The target is a nuclear transport factor 2 family protein from Polyangium.

Target sequence: MKEAEARQIIEAYFHAAMKEPDIRVFTAFFAPDGVLEDPVGTPPLRGREAIASFLEAGKSKLGPSEIVVREIITCGSESAVRWSGDLLTKRGERLNIEGIGVFTFDEQNKLRHVREFYDVAKLLAIFS

The starting design is a 64-residue minibinder: MDYENMTKEEIDALILRMIAAHFRFKAGKEADPDDPDLKGITLEEVESLLFFFILYRGYLERQR

Here is the predicted structure of the unmutated complex.
Amino acid sequence: MKEAEARQIIEAYFHAAMKEPDIRVFTAFFAPDGVLEDPVGTPPLRGREAIASFLEAGKSKLGPSEIVVREIITCGSESAVRWSGDLLTKRGERLNIEGIGVFTFDEQNKLRHVREFYDVAKLLAIFS
Amino acid sequence: MDYENMTKEEIDALILRMIAAHFRFKAGKEADPDDPDLKGITLEEVESLLFFFILYRGYLERQR
């Protein structure tokens, strides 16, 4: 996969995660048996239904938010992405957070595996 | 709920059960009435607890 193609898909993925009201638009980025580790160290969320549950739970706590791709390095079907998030809670609290995601695509350019690395303590402090 | 006394395994199992409850709510059903930890739980509570416990589990993993 070319790096420009991977970037375009990953930007659309983050946009769907943050802005799209229909969760199926977001989960369609994954293969049907795709896996999300978010963050790495938690139980892997296997399949579109588990992934949807996590995203909907997170969106229930967020107002308008944005995640921006800052850097990407692509090798084969994998991309390592440095991103930044401008998150707003429904209570009006704002958090700037950065992270690294590793995105593994299948041969149909669907996500087989996404592994997110970020300082989860920052999120936990706001949402607890 | 006294989450600070839960083991990582107990948290992981609770996360999976809350995902199942969330899916049942989205299908227009109630949470599993036979799960004592989820008795009487609402969709809003499931979403809040699921989000919290996923983040908390990640926090515990990073403490090493």

The site comprises the target's helical stretches E49–K61 and V120–F127, together with loop residues including P39, T42, P43 and D119. Two binder helices lie against it. All structures and binding effects here come from computation, not experiment. Substitutions always refer to the binder, and each mutant is compared with the parent sequence, the best design so far.

The first mutant combines H22Q, F51M and Y59W. Binder H22 hydrogen-bonds to target S53, F51 lies against target F54, A57, G58, K61 and F127, and Y59 meets target A121 and L124. What is the predicted binding consequence?

Result: Decline. No reliable pose emerges, and the three effects cannot be separated.

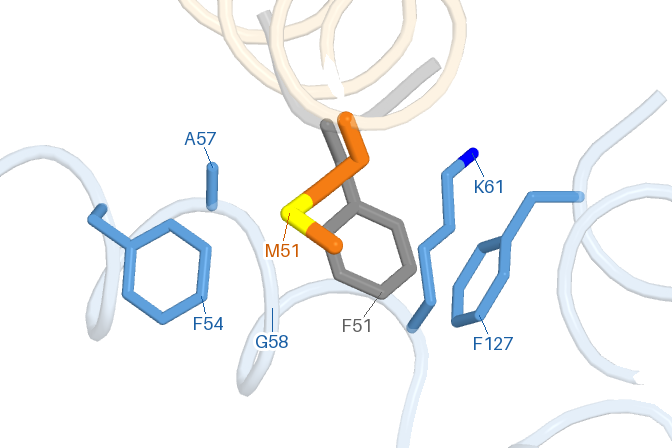
F51M beside target F54, K61 and F127, with the old side chain gray, the new one orange and target residues blue. Each close-up shows one of several predicted models, with close polar atoms joined by dashes; only those that persist from model to model count as bonds in the text.

G58A adds a methyl group in the binder's second helix, where glycine only grazes target P39, T42 and V120. Is it predicted to be favourable or unfavourable?

Result: Unfavourable. The placement is uncertain, so contacts offer no explanation.

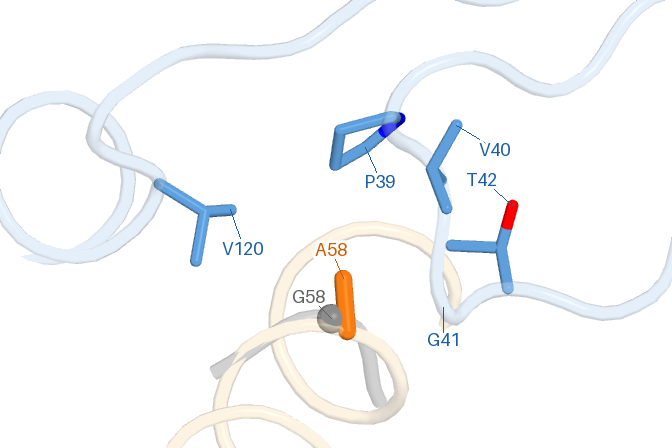
G58A near target P39, T42 and V120.

G58S puts a small polar side chain at the same lightly contacting position. Does predicted binding rise?

Result: No, it falls. The pose is again unresolved; in this parent sequence, neither small side chain improves on glycine.

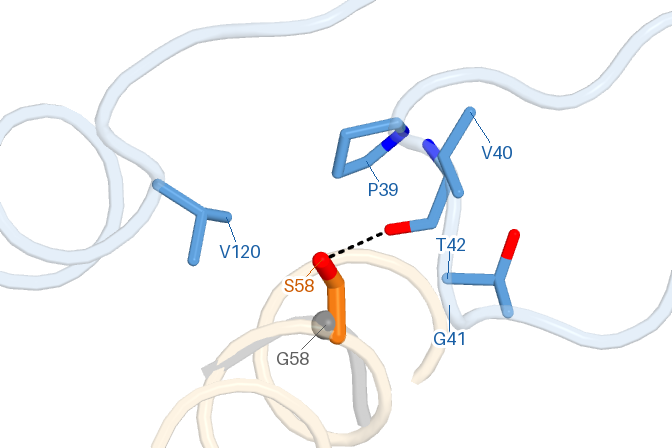
G58S near target P39, T42 and V120.

F52M, R57N and Y59L replace residues resting on target L124, T42 and the A121/L124 pair, respectively. What is the predicted consequence?

Result: A large decline, with no dependable pose. Losing two aromatic rings around target L124 may contribute.

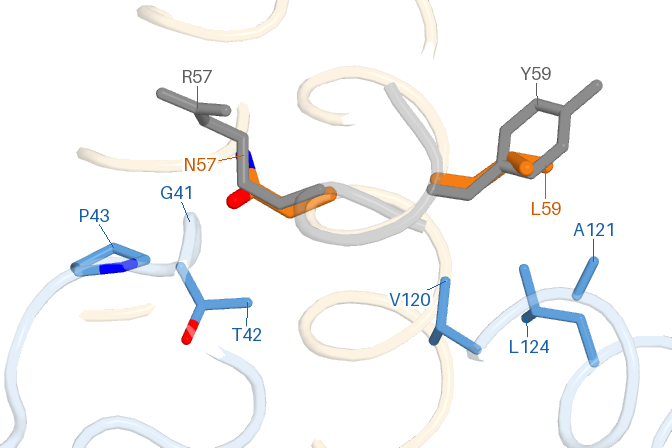
Y59L and R57N with target T42, A121 and L124.

I15H, H22M and F52E alter contacts with target P43, S53/E56 and L124, respectively. Is the combination predicted to be favourable or unfavourable?

Result: Strongly unfavourable. The binder cannot be placed reliably. Putting polar groups against proline and leucine could be costly, though neither change is tested alone.

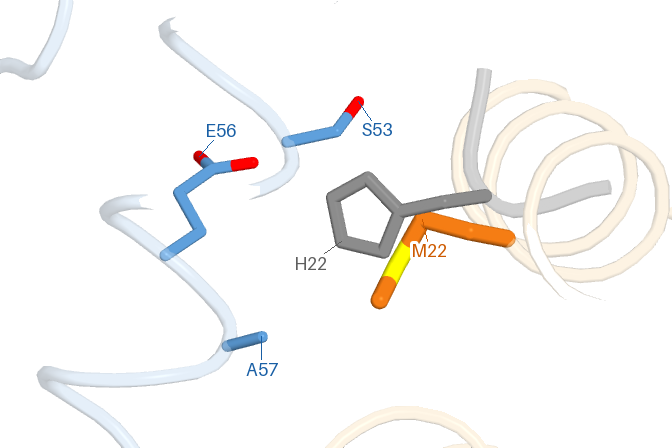
H22M beside target S53, E56 and A57.

E47D shortens a side chain touching target A57 and S60, while F51G removes the ring lying between target F54 and F127. Does predicted binding rise?

Result: No, it falls sharply. No trustworthy pose results. Glycine sacrifices packing and tends to destabilize helices, making F51G the likelier cause.

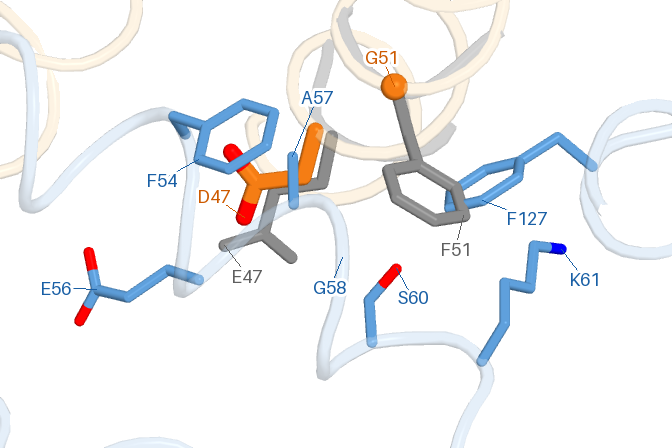
F51G and E47D with target F54, A57, S60 and F127.

Next come L50F, I54F and Y59L. Binder L50 touches target S53 and A57, I54 touches target T42 and F54, and Y59 covers target A121 and L124. Which word describes the modelled effect?

Result: Decline. Two new rings might crowd the interface, but the pose is too uncertain to tell.

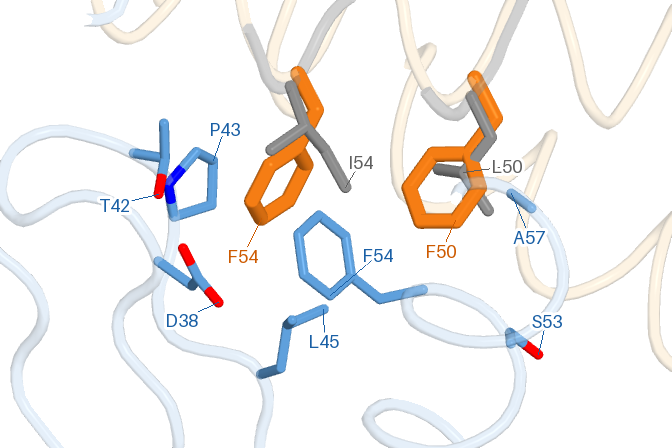
I54F and L50F with target T42, S53, F54 and A57.

F23W, G58A and Y59F change residues lying near target E49, P39/T42/V120 and A121/L124, respectively. Is the expected effect favourable or unfavourable?

Result: Unfavourable. Without a credible pose, the cause stays open.

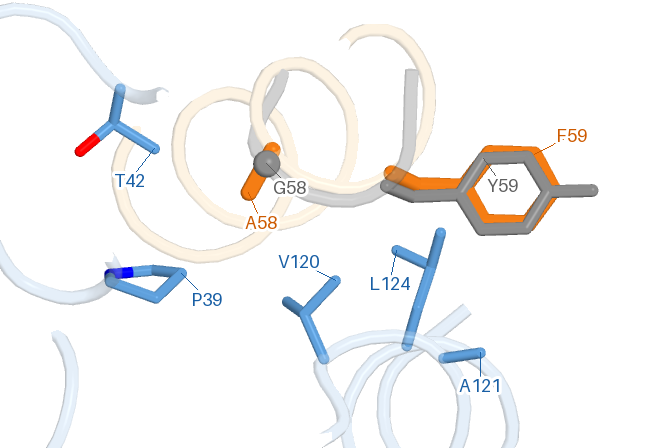
Y59F and G58A with target P39, V120, A121 and L124.

F23I swaps the first-helix ring that rests on target E49 for a branched aliphatic side chain. Does predicted binding rise?

Result: Yes, it rises greatly, and this mutant becomes the parent sequence. I23 still touches target E49, and binder L16 now reaches target P43. The smaller side chain may let the helix settle better, despite binder E47 now lying near the like-charged target E56.

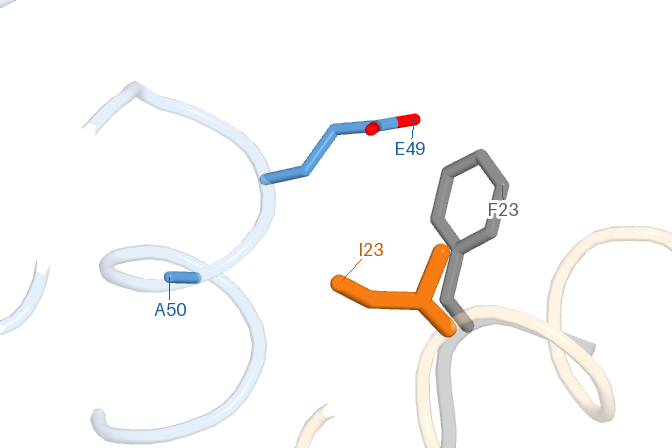
F23I beside target E49 and A50.

H22F replaces the histidine that hydrogen-bonds to target S53 and leans on target S53 and E56. What is the predicted consequence?

Result: A large decline. F22 keeps the packing but loses the hydrogen bond, and a new contact between binder F51 and target F54 does not compensate. This polar patch probably suits histidine's bonding geometry.

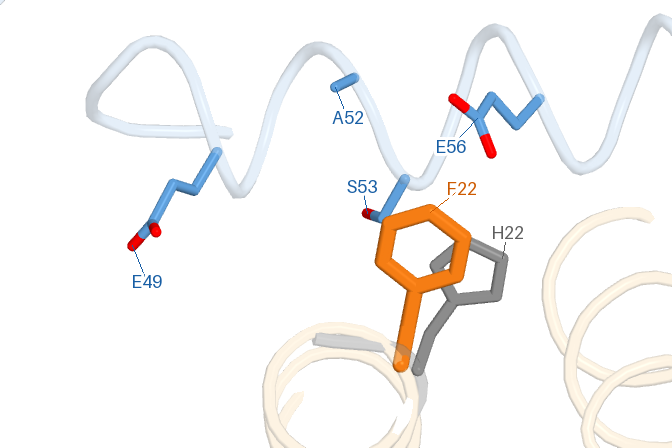
H22F beside target S53 and E56.

I19V, I23F and R62Q alter residues that touch target A50, touch target E49 and form a salt bridge with target D119, respectively. Are they predicted to be favourable or unfavourable?

Result: Strongly unfavourable. Q62 hydrogen-bonds to the backbone of target Y118 and V120, while binder L16 loses target P43. Restoring F23 is the likely cause, since it reverses a large gain.

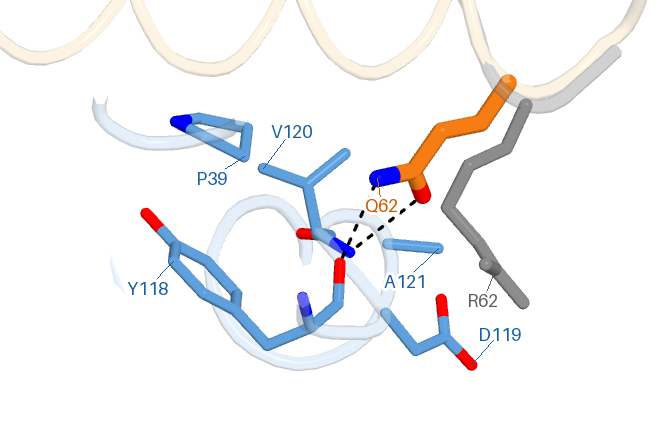
R62Q with target Y118, D119 and V120.

A27K and G58A are made together. Binder A27 has no lasting target contact, and G58 only brushes target P39, T42 and V120. Does predicted binding rise?

Result: Yes, it rises, and both substitutions enter the parent sequence. K27 forms a salt bridge with target E49, and A58 nestles against target P39 and V120. G58A alone fared worse in the starting design, so either lysine supplies the gain or alanine's value depends on its background.

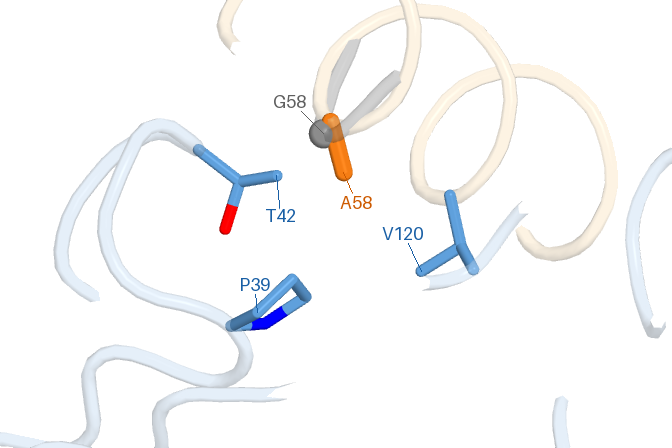
G58A with target P39, T42 and V120.

H22Y, E47A and F52V follow. Binder H22 bonds to target S53, E47 touches target A57 and S60 near E56, and F52 covers target L124 and S128. What is the modelled consequence?

Result: Decline. A47 removes the like-charge pairing, but Y22 lacks the hydrogen bond, V52 scarcely reaches the target, and binder K27 loses its salt bridge. These losses plausibly outweigh the relief.

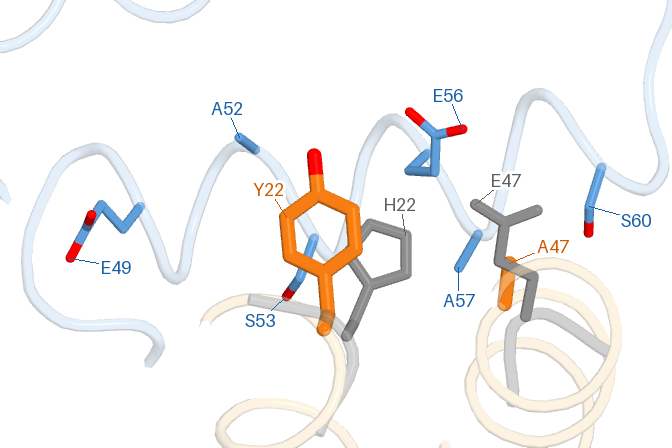
H22Y and E47A with target S53, E56 and A57.

E61D shortens the acidic side chain resting on target G41. Is it predicted to be favourable or unfavourable?

Result: Neither; it looks neutral, and the parent sequence stays. D61 keeps the contact, suggesting that length matters little here.

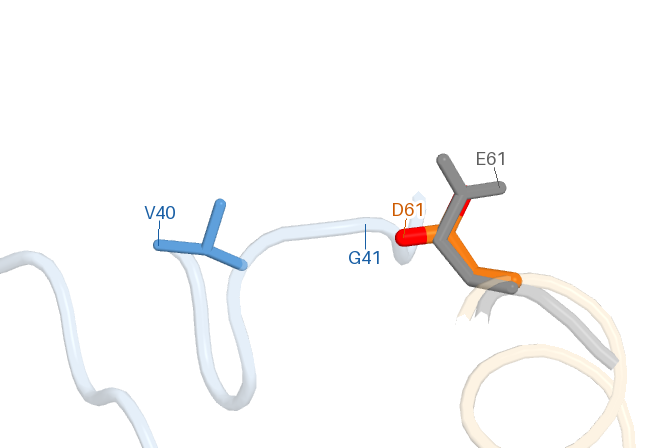
E61D beside target V40 and G41.

D12A removes the carboxylate from a residue touching target P43. Does predicted binding rise?

Result: No, it falls. A12 still touches target P43. Elsewhere, binder H22 gains a hydrogen bond to target E56, while R62 loses its salt bridge to target D119. These mixed, distant shifts do not clearly explain the decline.

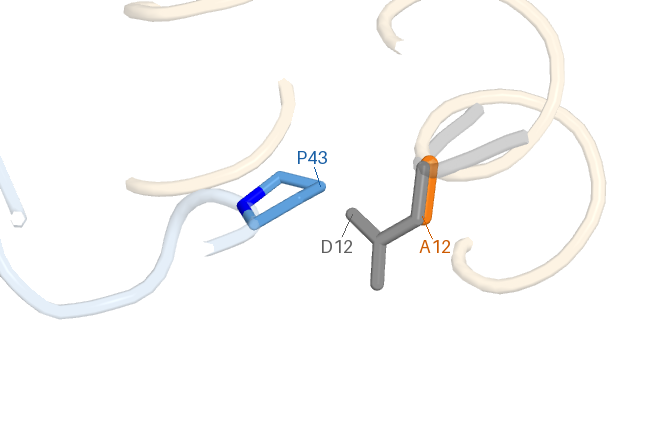
D12A beside target P43.

I19V, D34N and R62Q are combined. Binder I19 touches target L45 and A50, loop residue D34 makes no stable target contact, and R62 pairs with target D119. Which word describes the predicted effect?

Result: Improvement, and all three join the parent sequence. V19 retains target A50, N34 stays off the interface, and Q62 trades the salt bridge for hydrogen bonds to the backbone of target Y118 and V120. Those bonds may help, but no substitution is isolated. The earlier failure of I19V and R62Q alongside I23F further implicates that phenylalanine.

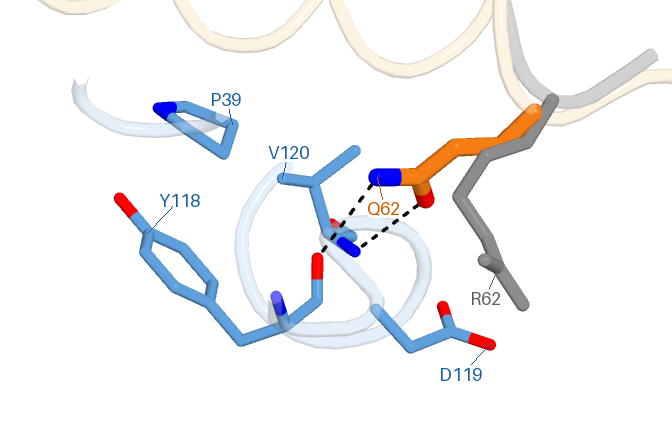
R62Q with target P39, Y118, D119 and V120.

S48D and E61N replace a serine hydrogen-bonded to target K61 and a glutamate touching target G41. Is the pair predicted to be favourable or unfavourable?

Result: Neither; it looks neutral and is not retained. D48 forms a salt bridge with target K61, and N61 still touches target G41. Exchanging one polar interaction for another may gain little.

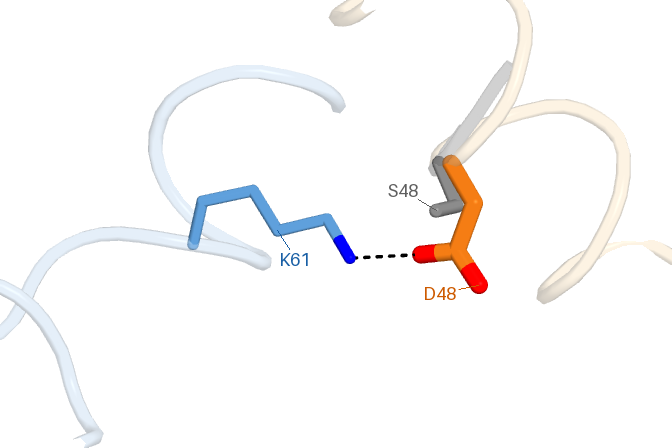
S48D beside target K61.

The best design carries I19V, F23I, A27K, D34N, G58A and R62Q. It is predicted to bind far better than the starting design, with a confidently modelled interface.

Final sequence: MDYENMTKEEIDALILRMVAAHIRFKKGKEADPNDPDLKGITLEEVESLLFFFILYRAYLEQQR

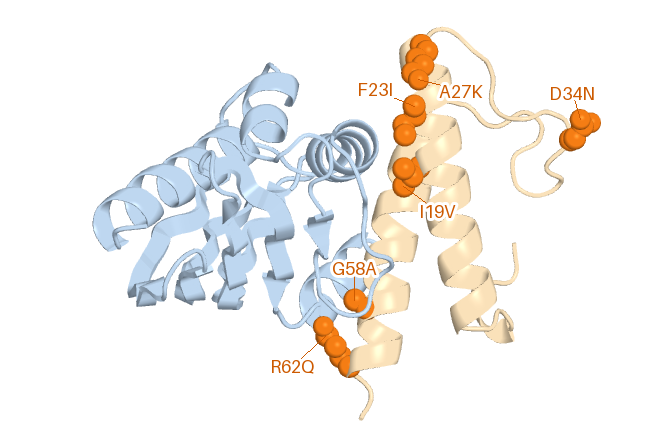
The final complex, with the target pale blue, the binder pale orange and side chains that differ from the start as orange spheres.

For this target, the predictions favor a largely hydrophobic second helix: binder L50, F51 and I54 against target S53–K61, and F52, L55, Y56 and Y59 around target V120–F127. A small A58 fits beside target P39 and V120, and Q62 reaches the target backbone, though both succeed only in combinations. Binder positions 48 and 61 tolerate the polar alternatives tried.

On the first helix, the clearest preferences are isoleucine over phenylalanine at 23 and a hydrogen-bonding histidine at 22. Binder K26 and K27 complement target E56 and E49, while D12, I15 and L16 gather around target P43. The predictions argue against large aromatics at 22 or 23 and alanine at 12 and, less certainly, against shrinking F51 or F52.